Tuning a minibinder against a DUF488 protein

The starting design is a 93-residue minibinder that lays its second and third helices against a DUF488 domain-containing protein. Helix 2 rests on target loops, while helix 3 reaches across both loop and helical surface.

The target sequence is: MIIDIYQGRLLDPSPEPKVRRILVDRLWPRGIAKNHPAIHQWMPDVAPSAALRQWYHQNRAEYAIFRDRYRRELADNPAWEILRQIAETTPIMLLTYSRNLEASHVPILRASLNEALTQR

The starting binder is: MKSVKEQLLELAIAYKANNSPSNLMAIQDLLYDSGLADPDDEDSLILLEMFGEAVRDEFGLDDPEEELKAFVEKFLEKFRKRRAEYEAEKAAQ

This is the structural model for those sequences.
Amino acid sequence: MIIDIYQGRLLDPSPEPKVRRILVDRLWPRGIAKNHPAIHQWMPDVAPSAALRQWYHQNRAEYAIFRDRYRRELADNPAWEILRQIAETTPIMLLTYSRNLEASHVPILRASLNEALTQR
Amino acid sequence: MKSVKEQLLELAIAYKANNSPSNLMAIQDLLYDSGLADPDDEDSLILLEMFGEAVRDEFGLDDPEEELKAFVEKFLEKFRKRRAEYEAEKAAQ
């Protein structure tokens, strides 16, 4: 069975019905109410470490290195296992407050989930 | 009247004891409301993330409260220094 994994920016319109909308940023976005209907679950511990994010902030051209380091972090991260288990049974949308979705960790997380789910 | 230092220490104690998103959000709210973290200053947000990670990962329930207090004071200096740098950067635009 193939379960779809979606991605998006929190503030962009999302026409995907019946998905669990999971914010995967380390910090809760300012000005967004805790019970905001666009966010069903917040999983901050699956986001990149602060050290990796600091390094990437100083090395924005090096997305491939950021991706490889982030994937290594996920391998030993209990929050990754929880997210993977949710995705096995539930369509999800991975959300970020980042202005640039494609330069964020979200496509890496989505690709890693797709890889894990197809190897079952 | 609790100072920002006293408030941050109380929230750090709570987050150390229970690493819930709600306890992290309370730390975020204090730092945003006091002006020590600014959503438009990514470096200040990275400091906030470093603070939260360190409280979660480097301090256990059995660690002396004085070590956490010293850690909080050290990070408040980092936040204030970054705020001053950020304000200077904005003024130079």
């Amino acid at each position: 069975m193939i379960i779809d994994i979606y991605q998006g920016r929190l503030l962009d319109p999302s026409p995907e019905p019946k998905v669990r909308r999971i914010l995967v940023d380390r910090l809760w976005p300012r000005g967004i109410a805790k019970n905001h209907p666009a966010i069903h679950q917040w999983m901050p511990d699956v986001a990149p470490s602060a050290a990796l994010r600091q390094w990437y902030h100083q090395n924005r051209a090096e997305y491939a290195i950021f991706r490889d380091r982030y994937r290594r972090e996920l391998a030993d991260n209990p929050a990754w296992e929880i997210l993977r288990q949710i995705a096995e049974t539930t369509p999800i949308m991975l959300l970020t407050y980042s202005r640039n979705l494609e330069a964020s960790h979200v496509p890496i997380l989505r690709a890693s989930l797709n890889e894990a789910l197809t190897q079952r | 009247m609790k100072s920002v230092k006293e408030q941050l220490l109380e929230l750090a104690i709570a987050y150390k004891a229970n690493n819930s998103p709600s306890n992290l959000m309370a730390i975020q709210d204090l730092l945003y409301d006091s002006g020590l973290a600014d959503p438009d200053d990514e470096d200040s947000l990275i400091l906030l993330e470093m603070f939260g990670e360190a409280v979660r990962d480097e301090f256990g329930l059995d660690d002396p409260e004085e070590e956490l207090k010293a850690f909080v004071e050290k990070f408040l200096e980092k936040f204030r220094k970054r705020r001053a740098e950020y304000e200077a950067e904005k003024a130079a635009q």

On helix 2, binder residues P21, L24, M25 and Q28 cover a patch formed by the target's L27, W28, K34 and W42. Helix 3 mixes hydrophobic and charged side chains, with its glutamates facing the target's R26, R53 and R60. All structures and binding effects here are computed predictions, and none was measured in an experiment. Each step mutates the best design so far, called the template.

What does Q28M/L48P do? Binder Q28 touches the target's L27 and W28 and hydrogen-bonds to the W28 backbone, while binder L48, on helix 3, also leans on L27. The variant scores far below the template, and no reliable bound arrangement emerges. Proline may disrupt the helix, and methionine lacks glutamine's hydrogen-bonding amide, but their effects cannot be separated.

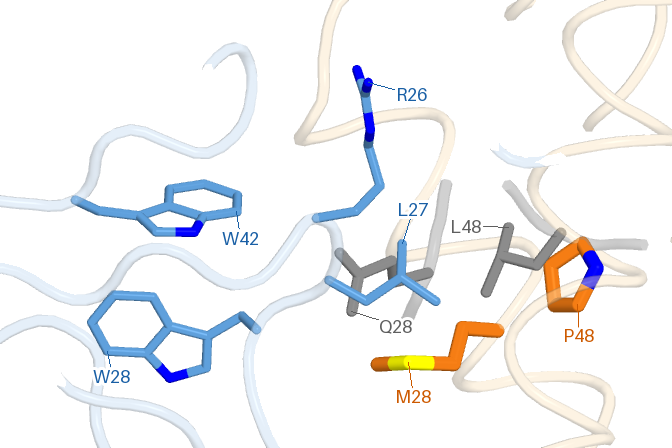
Q28M/L48P is shown with old side chains in gray, new ones in orange, and target residues R26, L27, W28 and W42 in blue. Here and below, any dashes link polar atoms that lie close in one sampled model; the text goes by what most predictions agree on, which may be fewer bonds.

How does E49A fare? This helix 3 glutamate lies against the target's R26, L27 and R53 and forms a salt bridge with R53. The predicted effect is positive, and E49A enters the template. Alanine touches only R26, and binder E42 also loses its hydrogen bond to target H57 and its salt bridge to R60. Lost contacts don't explain a gain, though a long, charged side chain may have been costly to bury beside L27.

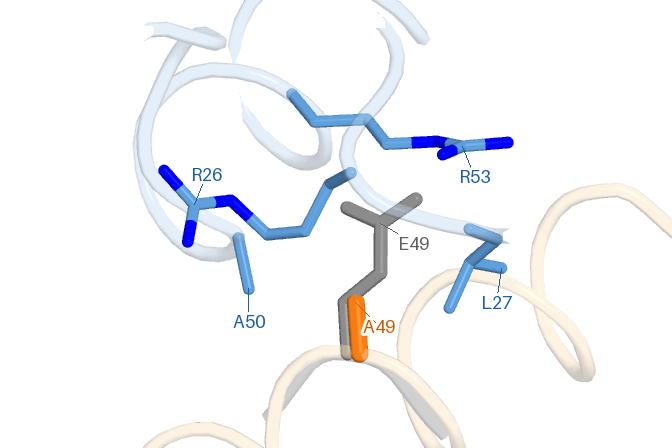
E49A is shown with target residues R26, L27, A50 and R53.

What about Y32D/E42D/R56D? Binder Y32 rests on target R30, E42 pairs with target R53 and touches H57, and R56 forms a salt bridge with target D45 close to R26. The result is a large predicted loss, with no dependable placement of the binder. Removing an aromatic ring, shortening an acid and putting negative charge near D45 could each contribute.

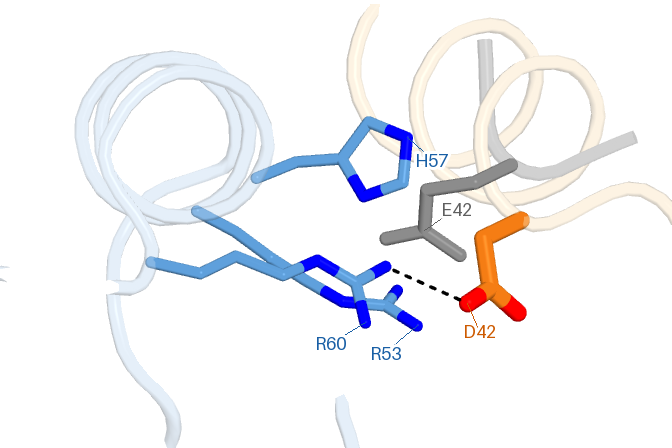
E42D is shown with target residues R53, H57 and R60.

Where does Y32E/E53Y lead? Y32 is helix 2's contact with target R30. On helix 3, E53 makes a salt bridge to target R26, touches S49 and A50, and hydrogen-bonds to the A50 backbone. This pair scores far below the template, and the complex becomes too uncertain to read. Tyrosine cannot replace the charge that meets R26, although losing the ring at binder position 32 may matter too.

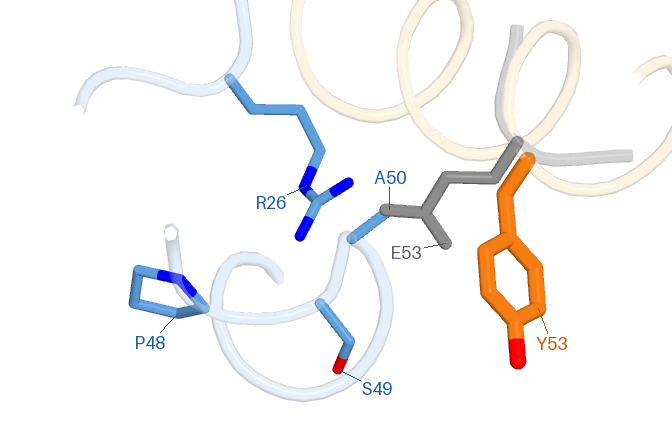
E53Y is laid onto the earlier design's pose, near target residues R26, S49 and A50.

Does R56H change anything? The binder's arginine, on helix 3, pairs with target D45 but also sits near the positively charged R26. The predicted effect is neutral, and the template keeps R56. Histidine makes no lasting contact with the target. In this setting, losing an attraction and a repulsion together may roughly cancel.

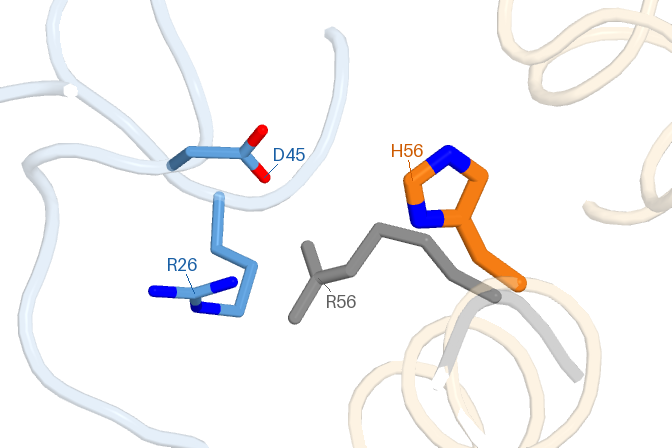
R56H is shown with target residues R26 and D45.

What comes of P21L/A49S? Binder P21, on helix 2, sits on target W42, and A49 touches target R26. The variant scores level with the template, so neither mutation is kept. Leucine reaches the target's P44 as well as W42, and serine touches A50. Elsewhere, binder M25 picks up W42 while E53 loses its packing against R26. Both replacements seem tolerated, unless their effects offset each other.

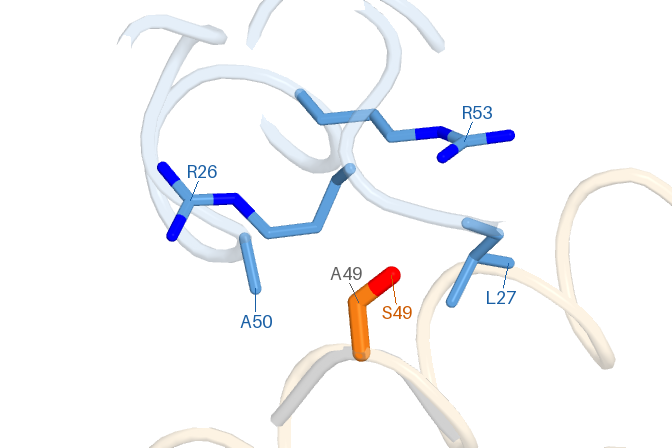
A49S is shown with target residues R26, L27, A50 and R53.

What happens with E53W? The binder's glutamate holds the salt bridge to target R26, along with its contacts at S49 and A50. The predicted effect is strongly negative. Tryptophan only grazes R26, despite its size. Because this mutation comes alone, it suggests that the site wants a compact acidic partner, and that a large aromatic surface is no substitute.

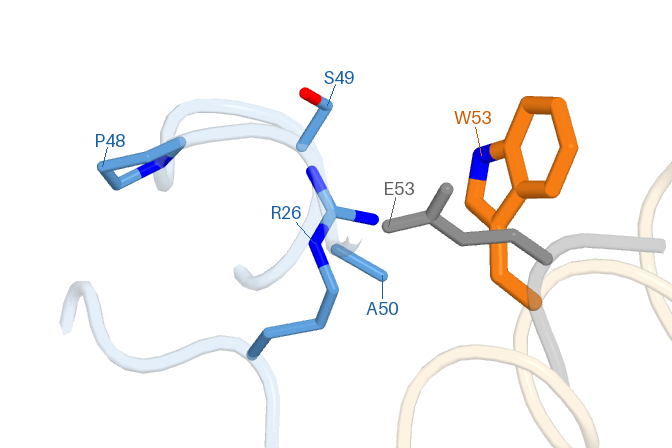
E53W is shown with target residues R26, S49 and A50.

How does M25G/Q28G/M50K compare? Binder M25 covers target W28 and K34, Q28 meets target L27 and W28, and M50 lies on target A50 and Q54. It scores below the template. G25 just brushes K34 and W42, and G28 has no stable contact. K50 still touches A50 and hydrogen-bonds to Q54, while binder D29 gains a salt bridge to K34. Those polar additions may not repay the lost packing and the flexibility that glycines bring to a helix.

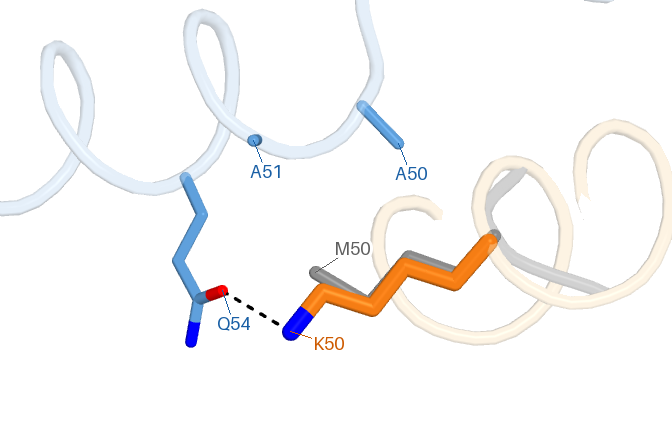
M50K is shown with target residues A50, A51 and Q54.

What is the effect of Q28F? The binder's glutamine fits against target L27 and W28, close enough to bond with the loop's backbone. A large predicted loss follows, and the binder has no convincing position on the target. A rigid phenyl ring may simply be too bulky so near that backbone.

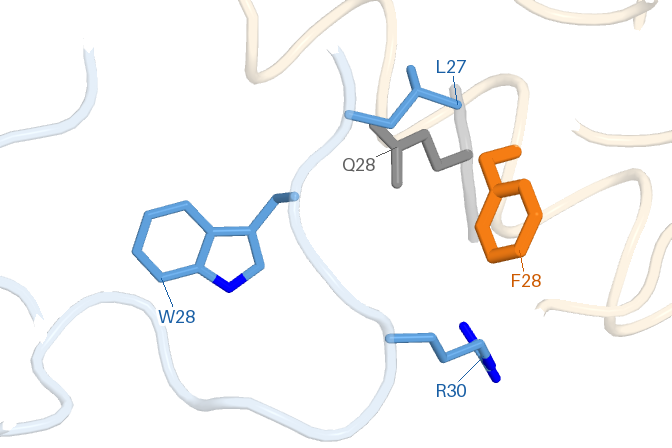
Q28F is shown with target residues L27, W28 and R30.

And P21W/Q28N? Both lie on the binder's helix 2, where P21 touches target W42 and Q28 contacts target L27 and W28. The pair scores above the template, and both mutations are carried forward. W21 spreads across the target's W28, K34 and W42, while N28 makes no consistent contact. Binder M50 loses target Q54, and E53 loses its packing and hydrogen bond at target A50. Broader coverage of the target's tryptophans plausibly helps, but neither mutation is tested alone.

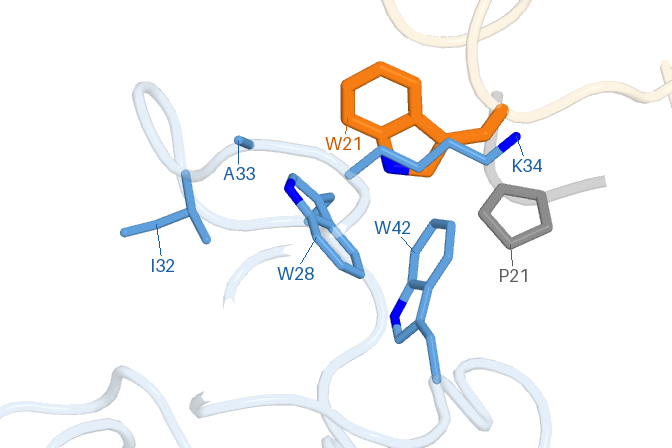
P21W is shown with target residues including W28, K34 and W42.

What does L45Y/I46N bring? These hydrophobic neighbors sit on binder helix 3, L45 against target L27 and I46 against target R53 and Q54. The predicted effect is sharply negative. Y45 touches L27 and R53 and hydrogen-bonds to the L27 backbone, and N46 hydrogen-bonds to R53, but binder D43 loses its bond to target H57. Polar groups must give up water to form such bonds, so the new ones may be worth less than the isoleucine packing that is lost.

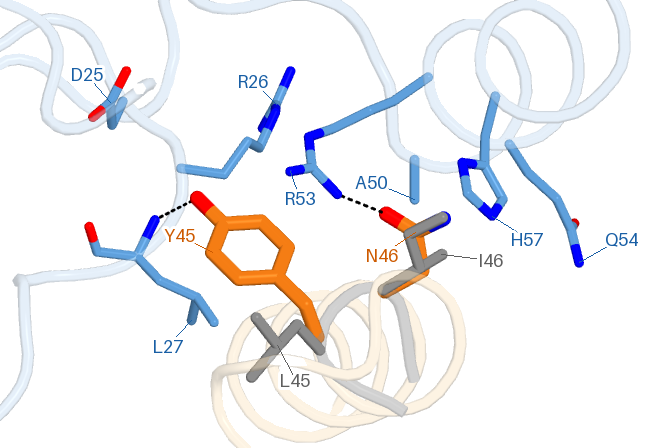
L45Y/I46N is shown with target residues including L27, R53, Q54 and H57.

How about L45M? The binder's leucine has target L27 as its partner. There is no clear predicted gain or loss, and L45 stays. Methionine touches the same residue, and binder M50 regains target Q54. A hydrophobic side chain of similar size appears to do the same job.

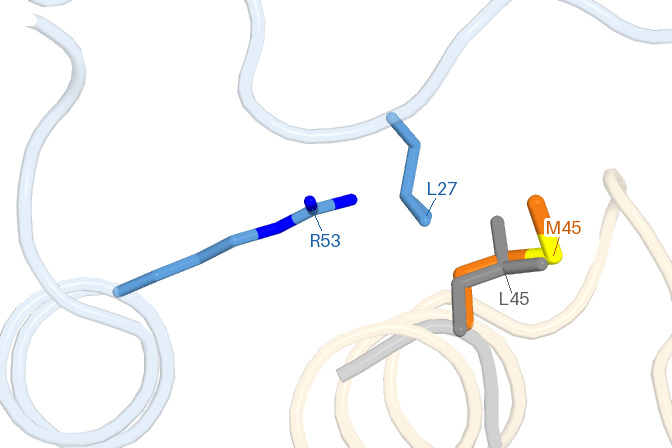
L45M is shown with target residues L27 and R53.

What follows from D43E/L48G/R56H? Along binder helix 3, D43 hydrogen-bonds to target H57, L48 rests on target L27, and R56 pairs with target D45. The variant scores far below the template and yields no trustworthy complex. R56H was neutral in an earlier template, which casts some suspicion on the other two mutations. Glycine both removes packing and can loosen a helix, but this step does not isolate it.

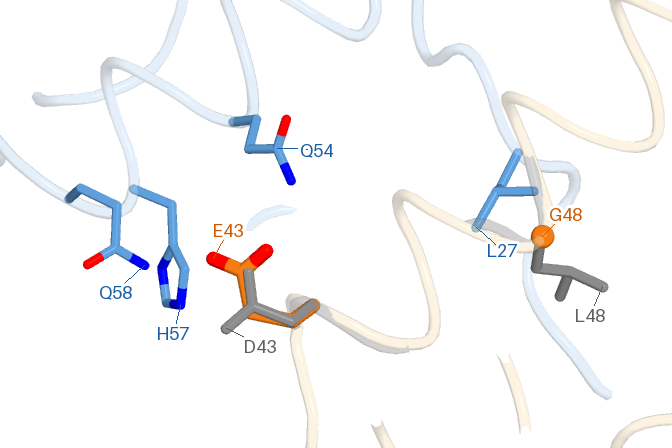
D43E/L48G is laid onto the earlier design's pose, near target residues L27, Q54, H57 and Q58.

What does E53D do? In the current template, binder E53 lies against target R26 and forms a salt bridge with it, but also comes near the negatively charged target D45. The outcome is a predicted gain, and D53 joins the template. Aspartate keeps the salt bridge without the close approach to D45, and binder A49 regains contact with R26. The shorter acid probably preserves the attraction while easing the repulsion.

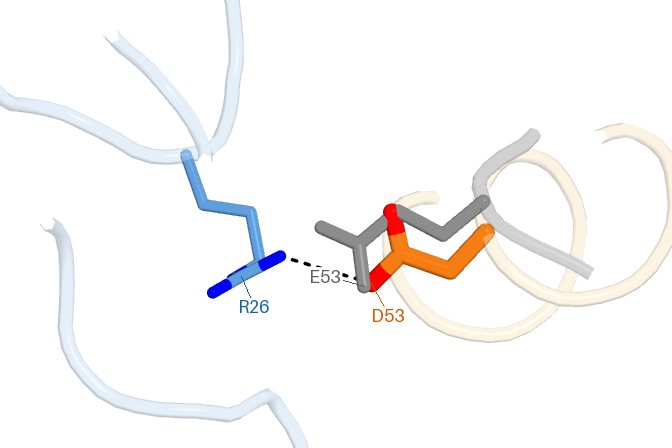
E53D is shown with target residue R26.

How does R56Q turn out? Binder R56 still bridges to target D45 while sitting near R26. It is a large predicted loss, leaving the binder's placement uncertain. Losing the salt bridge cannot be the whole explanation, since histidine lost it earlier at no apparent cost. The arginine may matter more now that the template has changed, including at nearby position 53, but the contacts don't settle this.

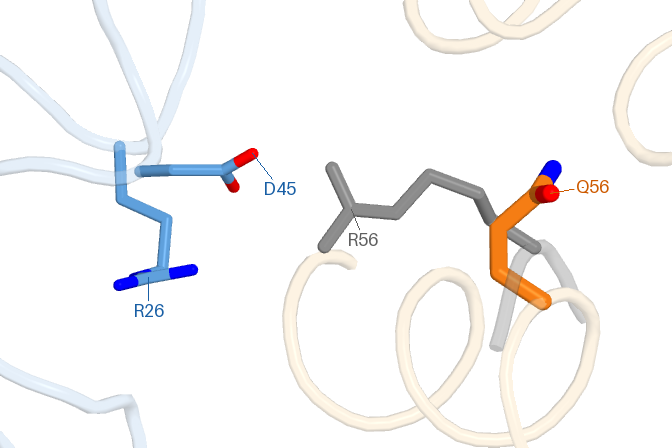
R56Q is laid onto the earlier design's pose, near target residues R26 and D45.

What happens with W21P/M25R/E87K? Binder W21 covers target W28, K34 and W42, M25 touches target W28, and E87, on helix 4, has no regular contact with the target. The predicted effect is positive, and all three mutations are kept. The restored proline meets W42 and P44, R25 stretches across W28, K34 and W42, and K87 stays out of contact. Binder L24 gains P44, and N28 now touches W28 and bonds to its backbone, though binder D43 loses its bond to H57. Arginine can stack favorably on aromatic rings, so R25 may take over the role of W21, but the credit cannot be divided among the three.

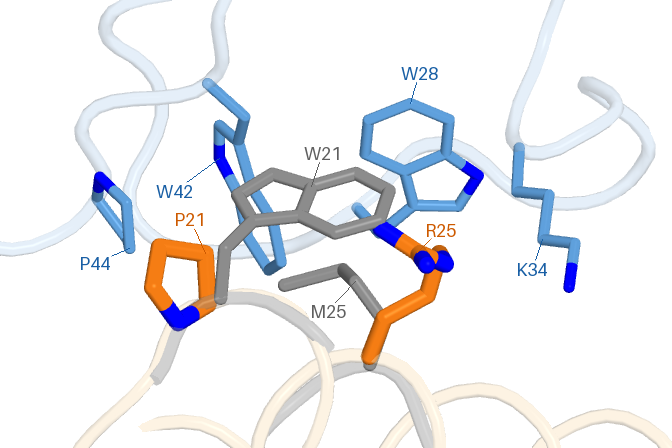
W21P/M25R is shown with the old binder laid onto the new pose, beside target residues W28, K34, W42 and P44.

That design is the best overall. It carries M25R/Q28N/E49A/E53D/E87K, scores far above the start, and has a confidently predicted interface.

The final binder is: MKSVKEQLLELAIAYKANNSPSNLRAINDLLYDSGLADPDDEDSLILLAMFGDAVRDEFGLDDPEEELKAFVEKFLEKFRKRRAEYKAEKAAQ

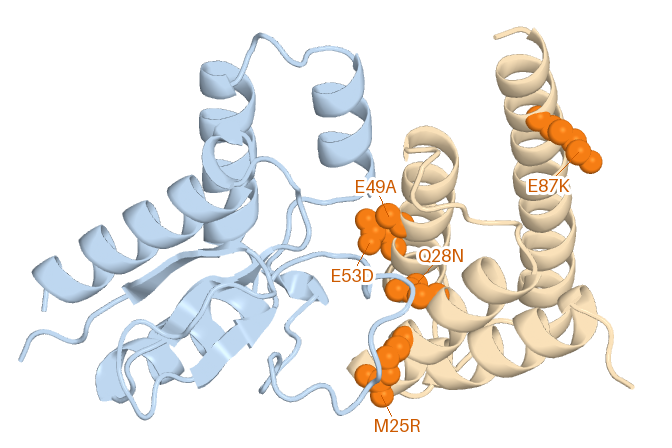
The whole final complex has the target in pale blue, the binder in pale orange, and side chains that differ from the start as orange spheres.

On binder helix 2, the predictions favor covering the target's W28, K34 and W42 with a large side chain, either tryptophan at 21 or, in the best design, arginine at 25 alongside P21 and L24. Position 28 suits a modest amide that can reach the target's W28 backbone, and Y32 supplies a ring against target R30.

On binder helix 3, they favor hydrophobic residues at 45 and 48 against target L27, and at 46 and 50 against the target helix around Q54, with a small residue at 49. Charge pairs flank this packing: binder E42 with target R53, the short acid D53 with target R26, and R56 with target D45.

The clearest things to avoid, judging by predictions for single mutations, are bulky aromatics at binder positions 28 and 53, and glutamine at 56 alongside D53. Combined mutations also argue, less directly, against glycine or proline at 48, glycines at 25 and 28, acids at 32, and trading the hydrophobic pair at 45 and 46 for hydrogen-bonding side chains.